Biochemist: The target is an HTH luxR-type domain-containing protein from Streptosporangiaceae: MTREDAVLAEPAVLSIPKLTEPAEYKMTPREMAVLTLLDEGLTAYAISRRLGIKEATVIKHKENIYRKLAVHDRVTALRKARHLGLLPPFTHENDAPRGPSTPVG

The starting binder is a nanobody: EVQLVESGGGLVQAGGSLGLSCSASGLTVSGGYNGWYRQAPGKQREFVARIIFEGITSYADTVKGRFTISRDNAKNTVYLQMNSLKPEDTAVYYCSSFQPGGREYWGQGTLVTVSS

Here is the predicted structure of the unmutated complex.
Amino acid sequence: MTREDAVLAEPAVLSIPKLTEPAEYKMTPREMAVLTLLDEGLTAYAISRRLGIKEATVIKHKENIYRKLAVHDRVTALRKARHLGLLPPFTHENDAPRGPSTPVG
Amino acid sequence: EVQLVESGGGLVQAGGSLGLSCSASGLTVSGGYNGWYRQAPGKQREFVARIIFEGITSYADTVKGRFTISRDNAKNTVYLQMNSLKPEDTAVYYCSSFQPGGREYWGQGTLVTVSS
């Protein structure tokens, strides 16, 4: 097993926070808020109004998020974030029922 | 063990108000996503409200202006204040909690019935 695979056997009692790895991706709380609002379908302008910050600042957060996730657009960013467990598996944009299979349903 | 316990559901007349509570144990509500969803008989579950990082709230269009989500970190509890209730608001209401890197947890639901 390589060190990359070994992952730190950091505290075996590791609760979820260290395994979540927002810190591994260096995601700040503000970046997590922006990511979540992107997942809700808001534009950078709408996010800026919601957070009470300048739109340019939101765009900078988006750039940082995309760089940290190694992606180049919103769709892939959200898909990867959900895969990594940074976003919940069900969001309001999934209006299908909680199905036993794909969340479409 | 993580538990989410909804309370406050019941029968209320149209135009009335009702407050729901979601008490959490085994997780801390302040560090993640907390939400309310509802499911009417024969319909798909739908989003109602969510409170996320830094206290940012979001609402479904059908409840904006009438419902308010809030969170009391000291009591580890999430609330949904529902005003100006309509028969269309009749549903089982579920609270949810998700922290990044963790699981999404759901309560068992509380029934809200709005009659005319």
């Amino acid at each position: 097993m390589t060190r990359e695979d070994a992952v730190l056997a950091e505290p075996a009692v590791l609760s979820i926070p260290k395994l979540t790895e927002p810190a591994e991706y260096k995601m700040t709380p503000r970046e997590m808020a922006v990511l979540t609002l992107l997942d809700e379908g808001l534009t950078a302008y709408a996010i800026s109004r919601r957070l009470g910050i300048k739109e340019a600042t939101v765009i900078k957060h988006k750039e940082n998020i995309y760089r940290k996730l190694a992606v180049h657009d919103r769709v892939t960013a959200l898909r990867k974030a959900r895969h990594l467990g940074l976003l919940p598996p069900f969001t309001h944009e999934n209006d299908a029922p909680r199905g036993p299979s794909t969340p479409v349903g | 063990e993580v538990q989410l316990v909804e309370s406050g559901g019941g029968l209320v007349q149209a135009g009335g108000s009702l407050g729901l509570s979601c008490s959490a144990s085994g997780l801390t509500v302040s560090g993640g996503y907390n939400g309310w969803y509802r499911q009417a008989p024969g319909k798909q579950r739908e989003f109602v409200a969510r409170i996320i990082f830094e206290g940012i709230t979001s609402y479904a269009d059908t409840v904006k202006g009438r419902f308010t989500i809030s969170r009391d970190n000291a009591k580890n509890t999430v609330y949904l204040q529902m005003n100006s209730l309509k028969p269309e608001d009749t549903a089982v209401y579920y609270c949810s909690s998700f922290q990044p890197g963790g699981r999404e947890y759901w309560g068992q639901g509380t029934l809200v019935t709005v009659s005319s």

Where do they meet?

Structural biologist: On the target's helical surface around Met32, Thr36 and Leu37, and its loop from Gly85 to Pro89. Binder CDR2 covers the helices, CDR3 meets the loop, and Tyr33 of CDR1 touches both. Numbering is sequential along each chain, not an antibody scheme. Structures and outcomes alike are computed rather than measured, with each effect drawn from comparing predicted interfaces.

Biochemist: Binder Phe53 in CDR2 rests on target Met32. After Phe53Leu, does the nanobody bind more or less avidly?

Structural biologist: Less avidly, the prediction suggests. No reliable pose emerges, but leucine may cover the methionine less well than a broad aromatic ring does. The starting design remains the running best.

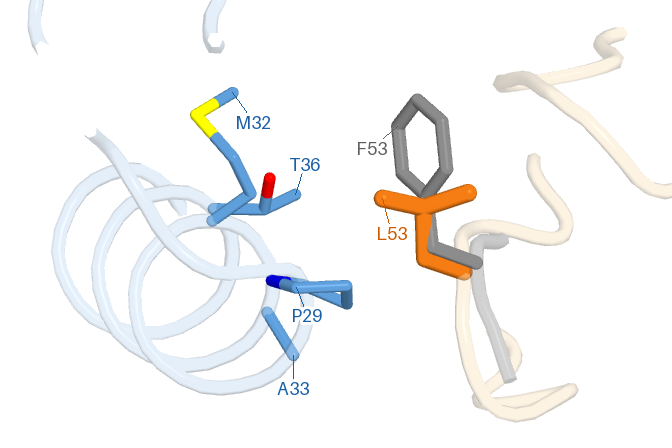
Phe53Leu near target Met32 and Ala33, with the old side chain gray, the new one orange and target residues blue. Dashes in these pictures mark polar contacts in a single prediction; a bond that most other predictions lack is treated as absent in the text.

Biochemist: Tyr33 hydrogen-bonds to target Thr36 and the Leu86 backbone, Glu54 forms a salt bridge with target Arg30, and Phe98 lies against target Leu87, Pro88 and Pro89. Is the Tyr33Phe, Glu54Trp, Phe98Ile variant going to bind worse?

Structural biologist: Yes, far worse in the prediction, with no dependable pose. A hydroxyl, a charge and a ring disappear together, so any of them could matter.

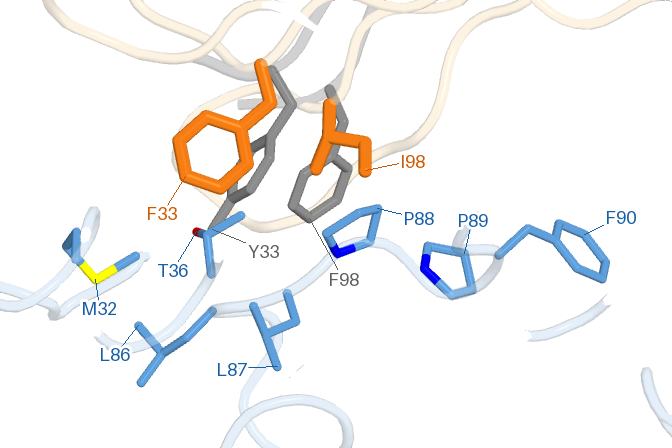
Tyr33Phe and Phe98Ile overlaid on the earlier pose, near target Thr36 and Pro88.

Biochemist: Ile56 touches target Leu37, Arg50 and Leu51, and Pro100 touches target Pro22 and Met32. Are Ile56Met and Pro100Thr, with Phe98Ile at the target loop, likely to hurt?

Structural biologist: Yes, predicted binding falls sharply. The binder's placement is uncertain, so contacts cannot tell us which substitution is responsible.

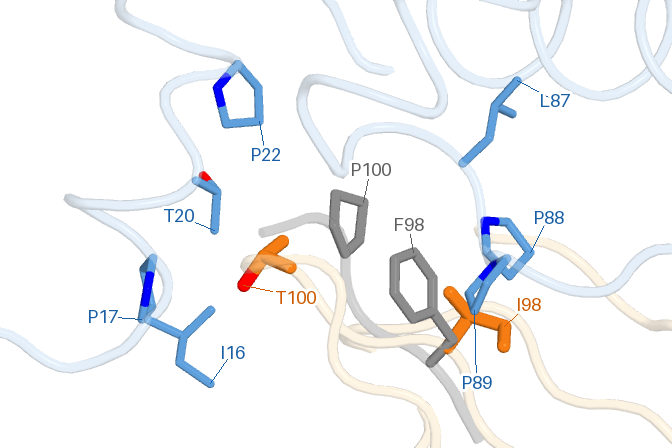
Phe98Ile and Pro100Thr overlaid on the earlier pose, near target Pro22 and Pro88.

Biochemist: Ile52 sits against target Thr36, and the Thr57 backbone hydrogen-bonds to target Arg50. With Ile52Met and Thr57Tyr, plus Pro100Phe beside target Met32, does the binder hold on more tightly?

Structural biologist: Seemingly not; its predicted grip loosens. The pose is unresolved, though two added aromatic rings might crowd the interface.

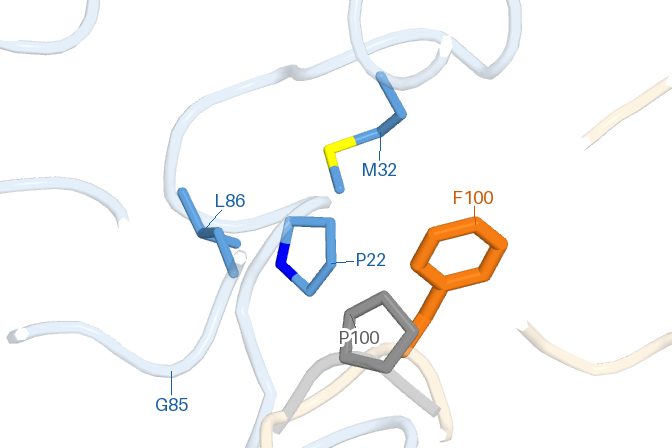
Pro100Phe overlaid on the earlier pose, near target Pro22 and Met32.

Biochemist: Tyr33Val and Pro100Ser replace the ring lying on target Thr36 and Pro88 and the proline beside target Met32. Is binding more or less avid?

Structural biologist: Much less avid, as modelled, and without a clear pose. Valine lacks tyrosine's reach and hydroxyl, while serine could make CDR3 more flexible. Either might contribute.

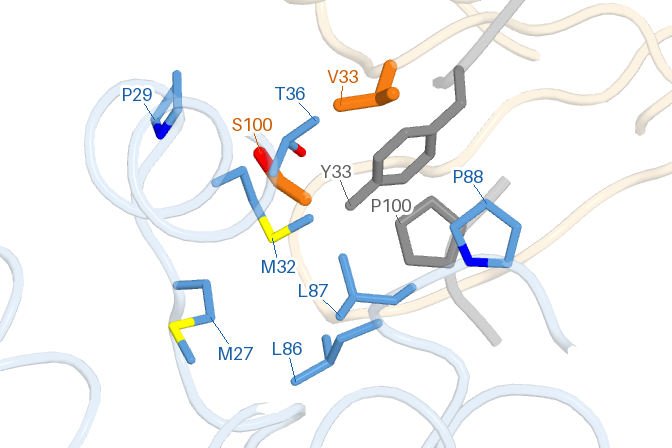
Tyr33Val and Pro100Ser near target Met32, Thr36 and Leu86.

Biochemist: Phe98Tyr adds a hydroxyl to the CDR3 ring lying along target Leu87 to Pro89. Is this variant going to bind worse?

Structural biologist: No, it is predicted to bind far better and becomes the running best. Tyr98 keeps that packing and hydrogen-bonds to the backbone of target Gly85. Binder Tyr33, Tyr37 and Trp106 also gain contacts with target Leu87, Pro97 and Gly99, respectively. Loops often leave backbone groups available, and the hydroxyl probably exploits one to anchor the ring.

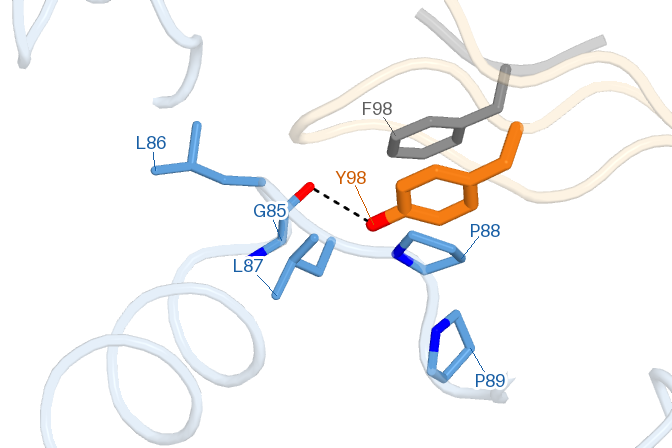
Phe98Tyr beside the target loop from Gly85 to Pro89.

Biochemist: On that background, Gly101 shares a backbone hydrogen bond with target Gly85, and Glu104 touches target Phe90 and Pro97. Are Gly101Ser and Glu104Trp likely to hurt, together with Tyr33Phe at target Thr36?

Structural biologist: Yes, they are expected to hurt greatly, and no pose is trustworthy. Phenylalanine cannot make tyrosine's side-chain hydrogen bonds, which is a plausible cause, although this variant does not isolate it.

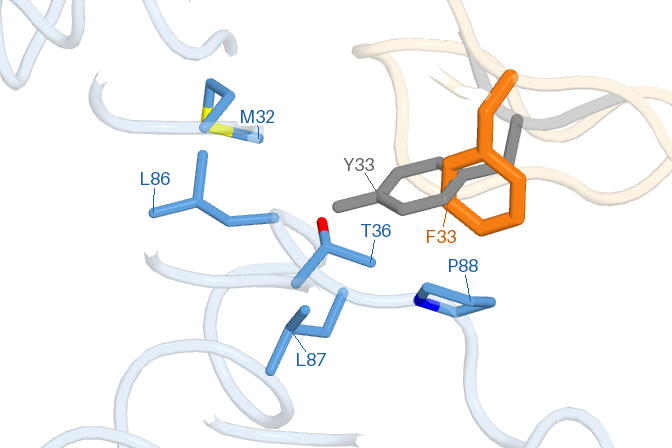
Tyr33Phe overlaid on the earlier pose, near target Thr36 and Leu86.

Biochemist: Tyr33 and Tyr98 both touch target Leu87 and Pro88, while Pro100 meets target Pro22. Does the Tyr33Met, Tyr98Val, Pro100Arg variant hold on more tightly?

Structural biologist: No, its computed grip is far looser and its placement doubtful. Losing both rings may strip away much of the packing on the target loop, and the arginine could add its own cost.

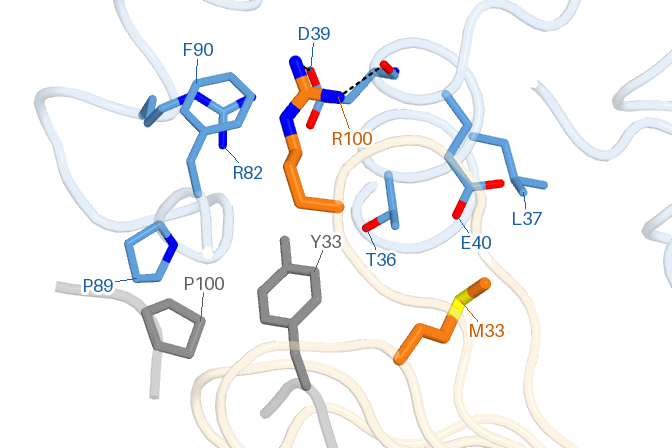
Tyr33Met and Pro100Arg with target Thr36, Glu40 and Pro89.

Biochemist: Tyr98 bonds to target Gly85 and lies along the adjoining loop. After Tyr98Lys alone, is binding more or less avid?

Structural biologist: Apparently neither; predicted binding is about the same, so the running best keeps Tyr98. Lysine preserves the Gly85 bond and the contacts with target Leu87 to Pro89. The pose shifts, and binder Tyr37 gains hydrogen bonds to the target backbone at Pro89 and Phe90. A carbon chain ending in a hydrogen-bond donor can apparently stand in for tyrosine, perhaps helped by those extra bonds.

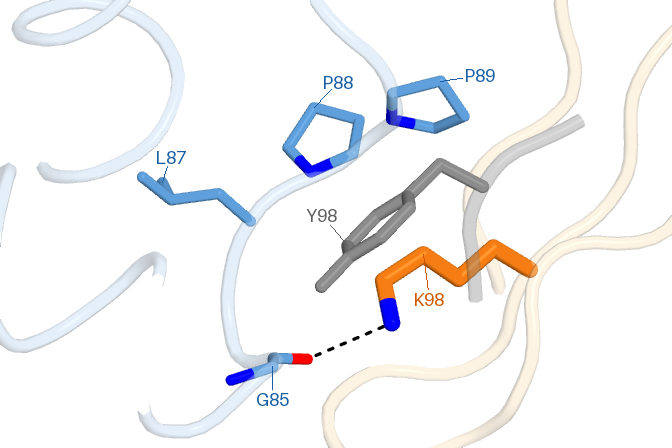
Tyr98Lys beside target Gly85, Leu87, Pro88 and Pro89.

Biochemist: Ser58 hydrogen-bonds to target Glu40 and Arg50, Gly101 pairs with target Gly85, and Glu104 meets target Phe90 and Pro97. Is the Ser58Lys, Gly101Arg, Glu104Thr variant going to bind worse?

Structural biologist: No, better by prediction, and all three enter the running best. In a shifted pose, Lys58 forms a salt bridge with target Glu93. Arg101 keeps the backbone bond, touches target Tyr25 and Leu86, and hydrogen-bonds to the Tyr25 backbone. Thr104 has no lasting contact. The new interactions may outweigh those lost, but no single substitution can take the credit.

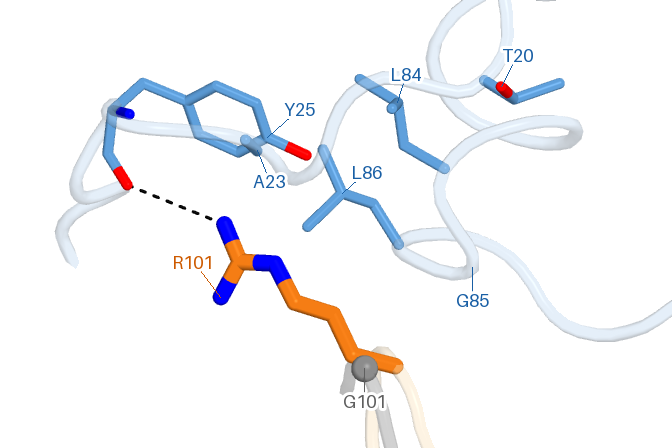
Gly101Arg near target Tyr25, Gly85 and Leu86.

Biochemist: Ile52 leans on target Thr36, whereas Gln99 in CDR3 has no consistent partner. Are Ile52Ala and Gln99Arg likely to hurt?

Structural biologist: No, they are predicted to help, and both are carried forward. Ala52 only grazes Thr36, and Arg99 finds no stable partner, so their own contacts do not explain the gain. The binder shifts, moving Ile56 from target Arg50 and Leu51 onto Ala33 and Thr36, and bringing Lys58 against target Glu40. The smaller alanine may make room for this.

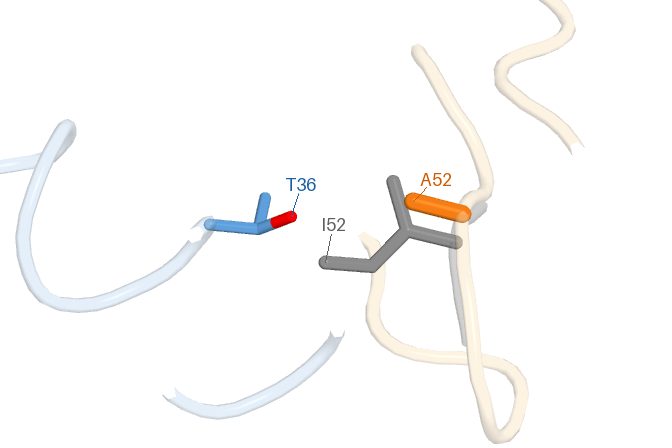
Ile52Ala beside target Thr36.

Biochemist: Tyr33 still bonds to target Thr36, and the Thr57 backbone to target Arg50. Does the Tyr33Leu, Thr57Tyr variant hold on more tightly?

Structural biologist: Seemingly not; the modelled grip weakens greatly, with no settled pose. A backbone bond could in principle survive substitution, which makes Tyr33Leu the likelier cause, but the added bulk at binder position 57 may also matter.

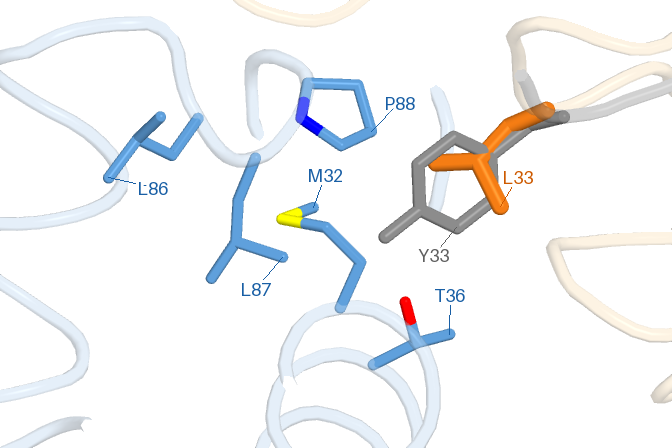
Tyr33Leu near target Thr36 and Pro88.

Biochemist: Ile56 now covers target Ala33, Thr36 and Leu37, and Arg101 retains just its backbone bond to target Gly85. After Ile56Leu and Arg101Tyr, is binding more or less avid?

Structural biologist: Predicted binding looks unchanged, and the running best stands. Leu56 touches target Ala33, Leu37, Arg50 and Leu51. Tyr101 keeps the backbone bond and meets target Pro22, Leu84 and Leu86. Both positions seem to keep their roles, and the extra contacts bring no evident net benefit.

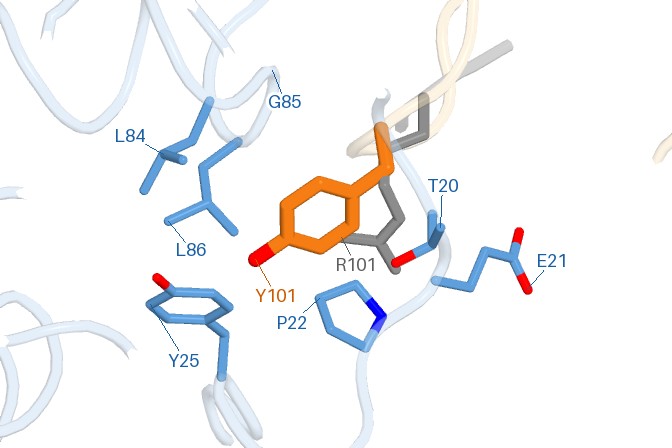
Arg101Tyr near target Pro22, Leu84, Gly85 and Leu86.

Biochemist: Glu54 has its salt bridge to target Arg30, Pro100 now touches target Leu86, and Arg101 pairs with target Gly85. Is the Glu54Gln, Pro100Ile, Arg101His variant going to bind worse?

Structural biologist: Yes, far worse, as computed. Gln54 keeps its packing but trades the salt bridge for a hydrogen bond. Ile100 touches target Met32 and Leu86, and His101 bonds to the target backbone at Leu84 and Gly85. Since contacts remain plentiful, the cost may lie in lost charge pairing or lost proline rigidity.

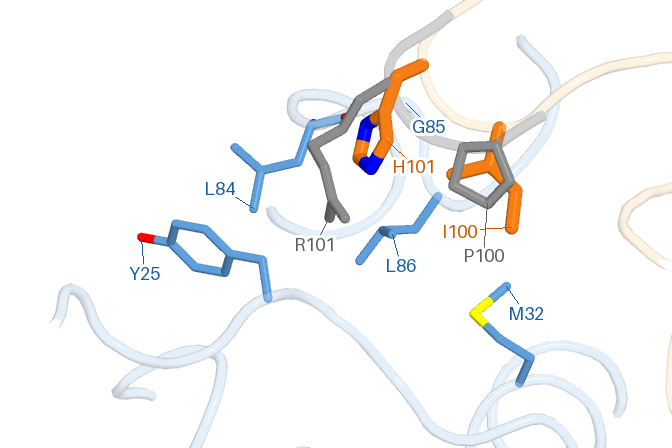
Arg101His and Pro100Ile near target Met32, Leu84 and Leu86.

Biochemist: Is Tyr98Arg alone likely to hurt, replacing the tyrosine that bonds to target Gly85 and lines Leu87 to Pro89?

Structural biologist: Yes, the predicted loss is large, and no convincing pose remains. Lysine was tolerated here, so positive charge alone is a poor explanation. Arginine's longer side chain and broad tip may fit badly, or the substitutions adopted since, including Arg99 and Arg101, may make another charge unwelcome.

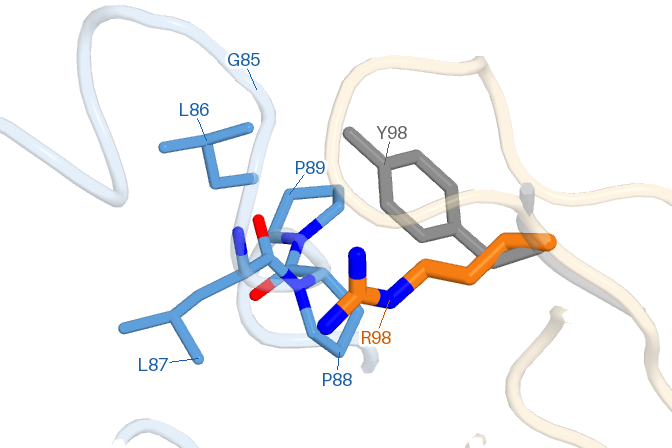
Tyr98Arg overlaid on the earlier pose, beside target Gly85 to Pro89.

Biochemist: Tyr33 bonds to target Thr36 and rests on Pro88. Does the Tyr33Arg variant hold on more tightly?

Structural biologist: No, its expected grip is far weaker, and its pose is uncertain. Here the substitution stands alone. Arginine can donate hydrogen bonds, so the site probably needs tyrosine's particular shape, a flat ring holding a hydroxyl in place.

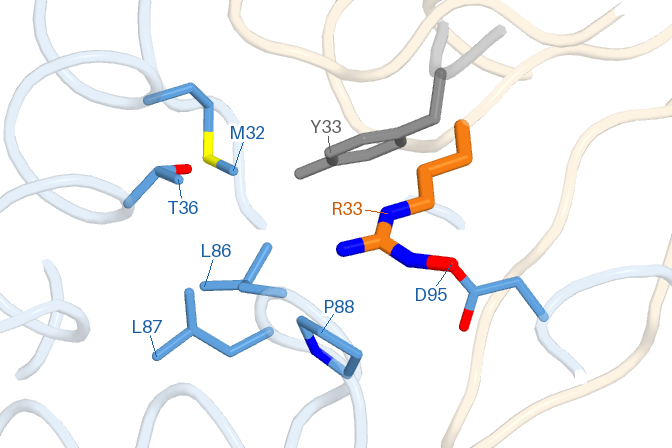
Tyr33Arg near target Thr36, Leu86 and Pro88.

Biochemist: Glu54 reaches target Arg30, and Ile56 lies on target Ala33, Thr36 and Leu37. After Glu54Asp and Ile56Val, is binding more or less avid?

Structural biologist: Much less avid in the prediction, with no reliable placement. Both substitutions preserve the chemistry but remove a carbon, which suggests that reach matters at one or both positions.

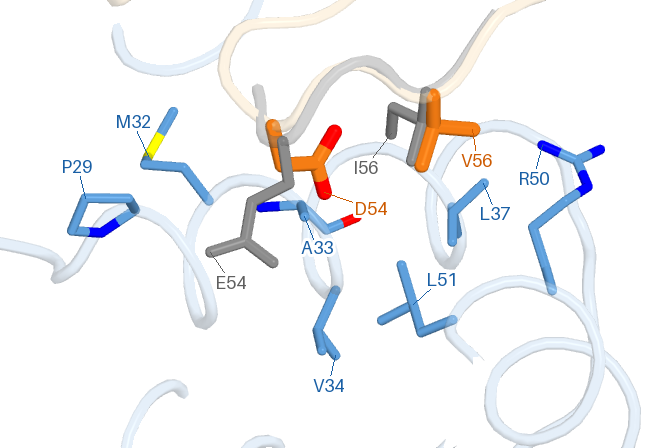
Ile56Val and Glu54Asp overlaid on the earlier pose, near target Pro29, Ala33 and Leu37.

Biochemist: Which design is best overall?

Structural biologist: The one carrying Ile52Ala, Ser58Lys, Phe98Tyr, Gln99Arg, Gly101Arg and Glu104Thr, predicted to bind far better than the start: EVQLVESGGGLVQAGGSLGLSCSASGLTVSGGYNGWYRQAPGKQREFVARIAFEGITKYADTVKGRFTISRDNAKNTVYLQMNSLKPEDTAVYYCSSYRPRGRTYWGQGTLVTVSS

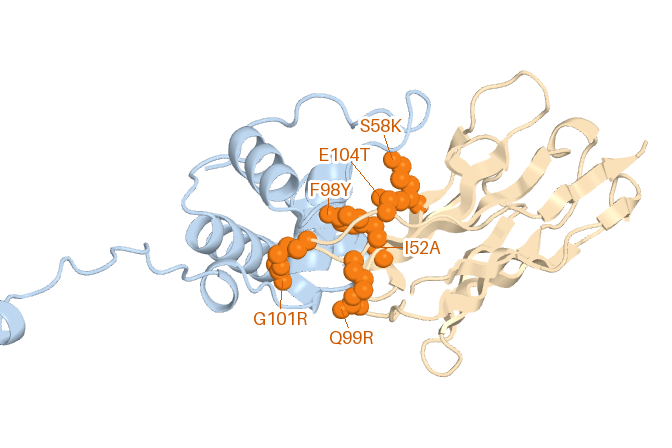
The final complex, with the target pale blue, the binder pale orange and side chains that differ from the start as orange spheres.

Biochemist: What does this target want from a binder?

Structural biologist: The predictions favor two tyrosines against target Pro88: Tyr33, which hydrogen-bonds to target Thr36, and Tyr98, which hydrogen-bonds to the target Gly85 backbone. The Tyr98 hydroxyl is the one gain traceable to a single substitution, although lysine does about as well there in an earlier background.

Along the target helices, the favored design pairs binder Glu54 with target Arg30 and binder Arg50 with target Glu40. It sets aromatic Phe53 on target Met32 and isoleucine, or possibly leucine, at position 56. Binder positions 57 and 101 bond through their backbones, and 101 appears to allow different side chains. Lys58, Arg101 and Thr104 are supported only as a group, as are Ala52 and Arg99.

The predictions argue against replacing Tyr33, or placing leucine at 53 or arginine at 98. With less certainty, because those substitutions come in combinations, they also disfavor shortening or neutralizing Glu54, replacing Pro100, and putting isoleucine or valine at 98.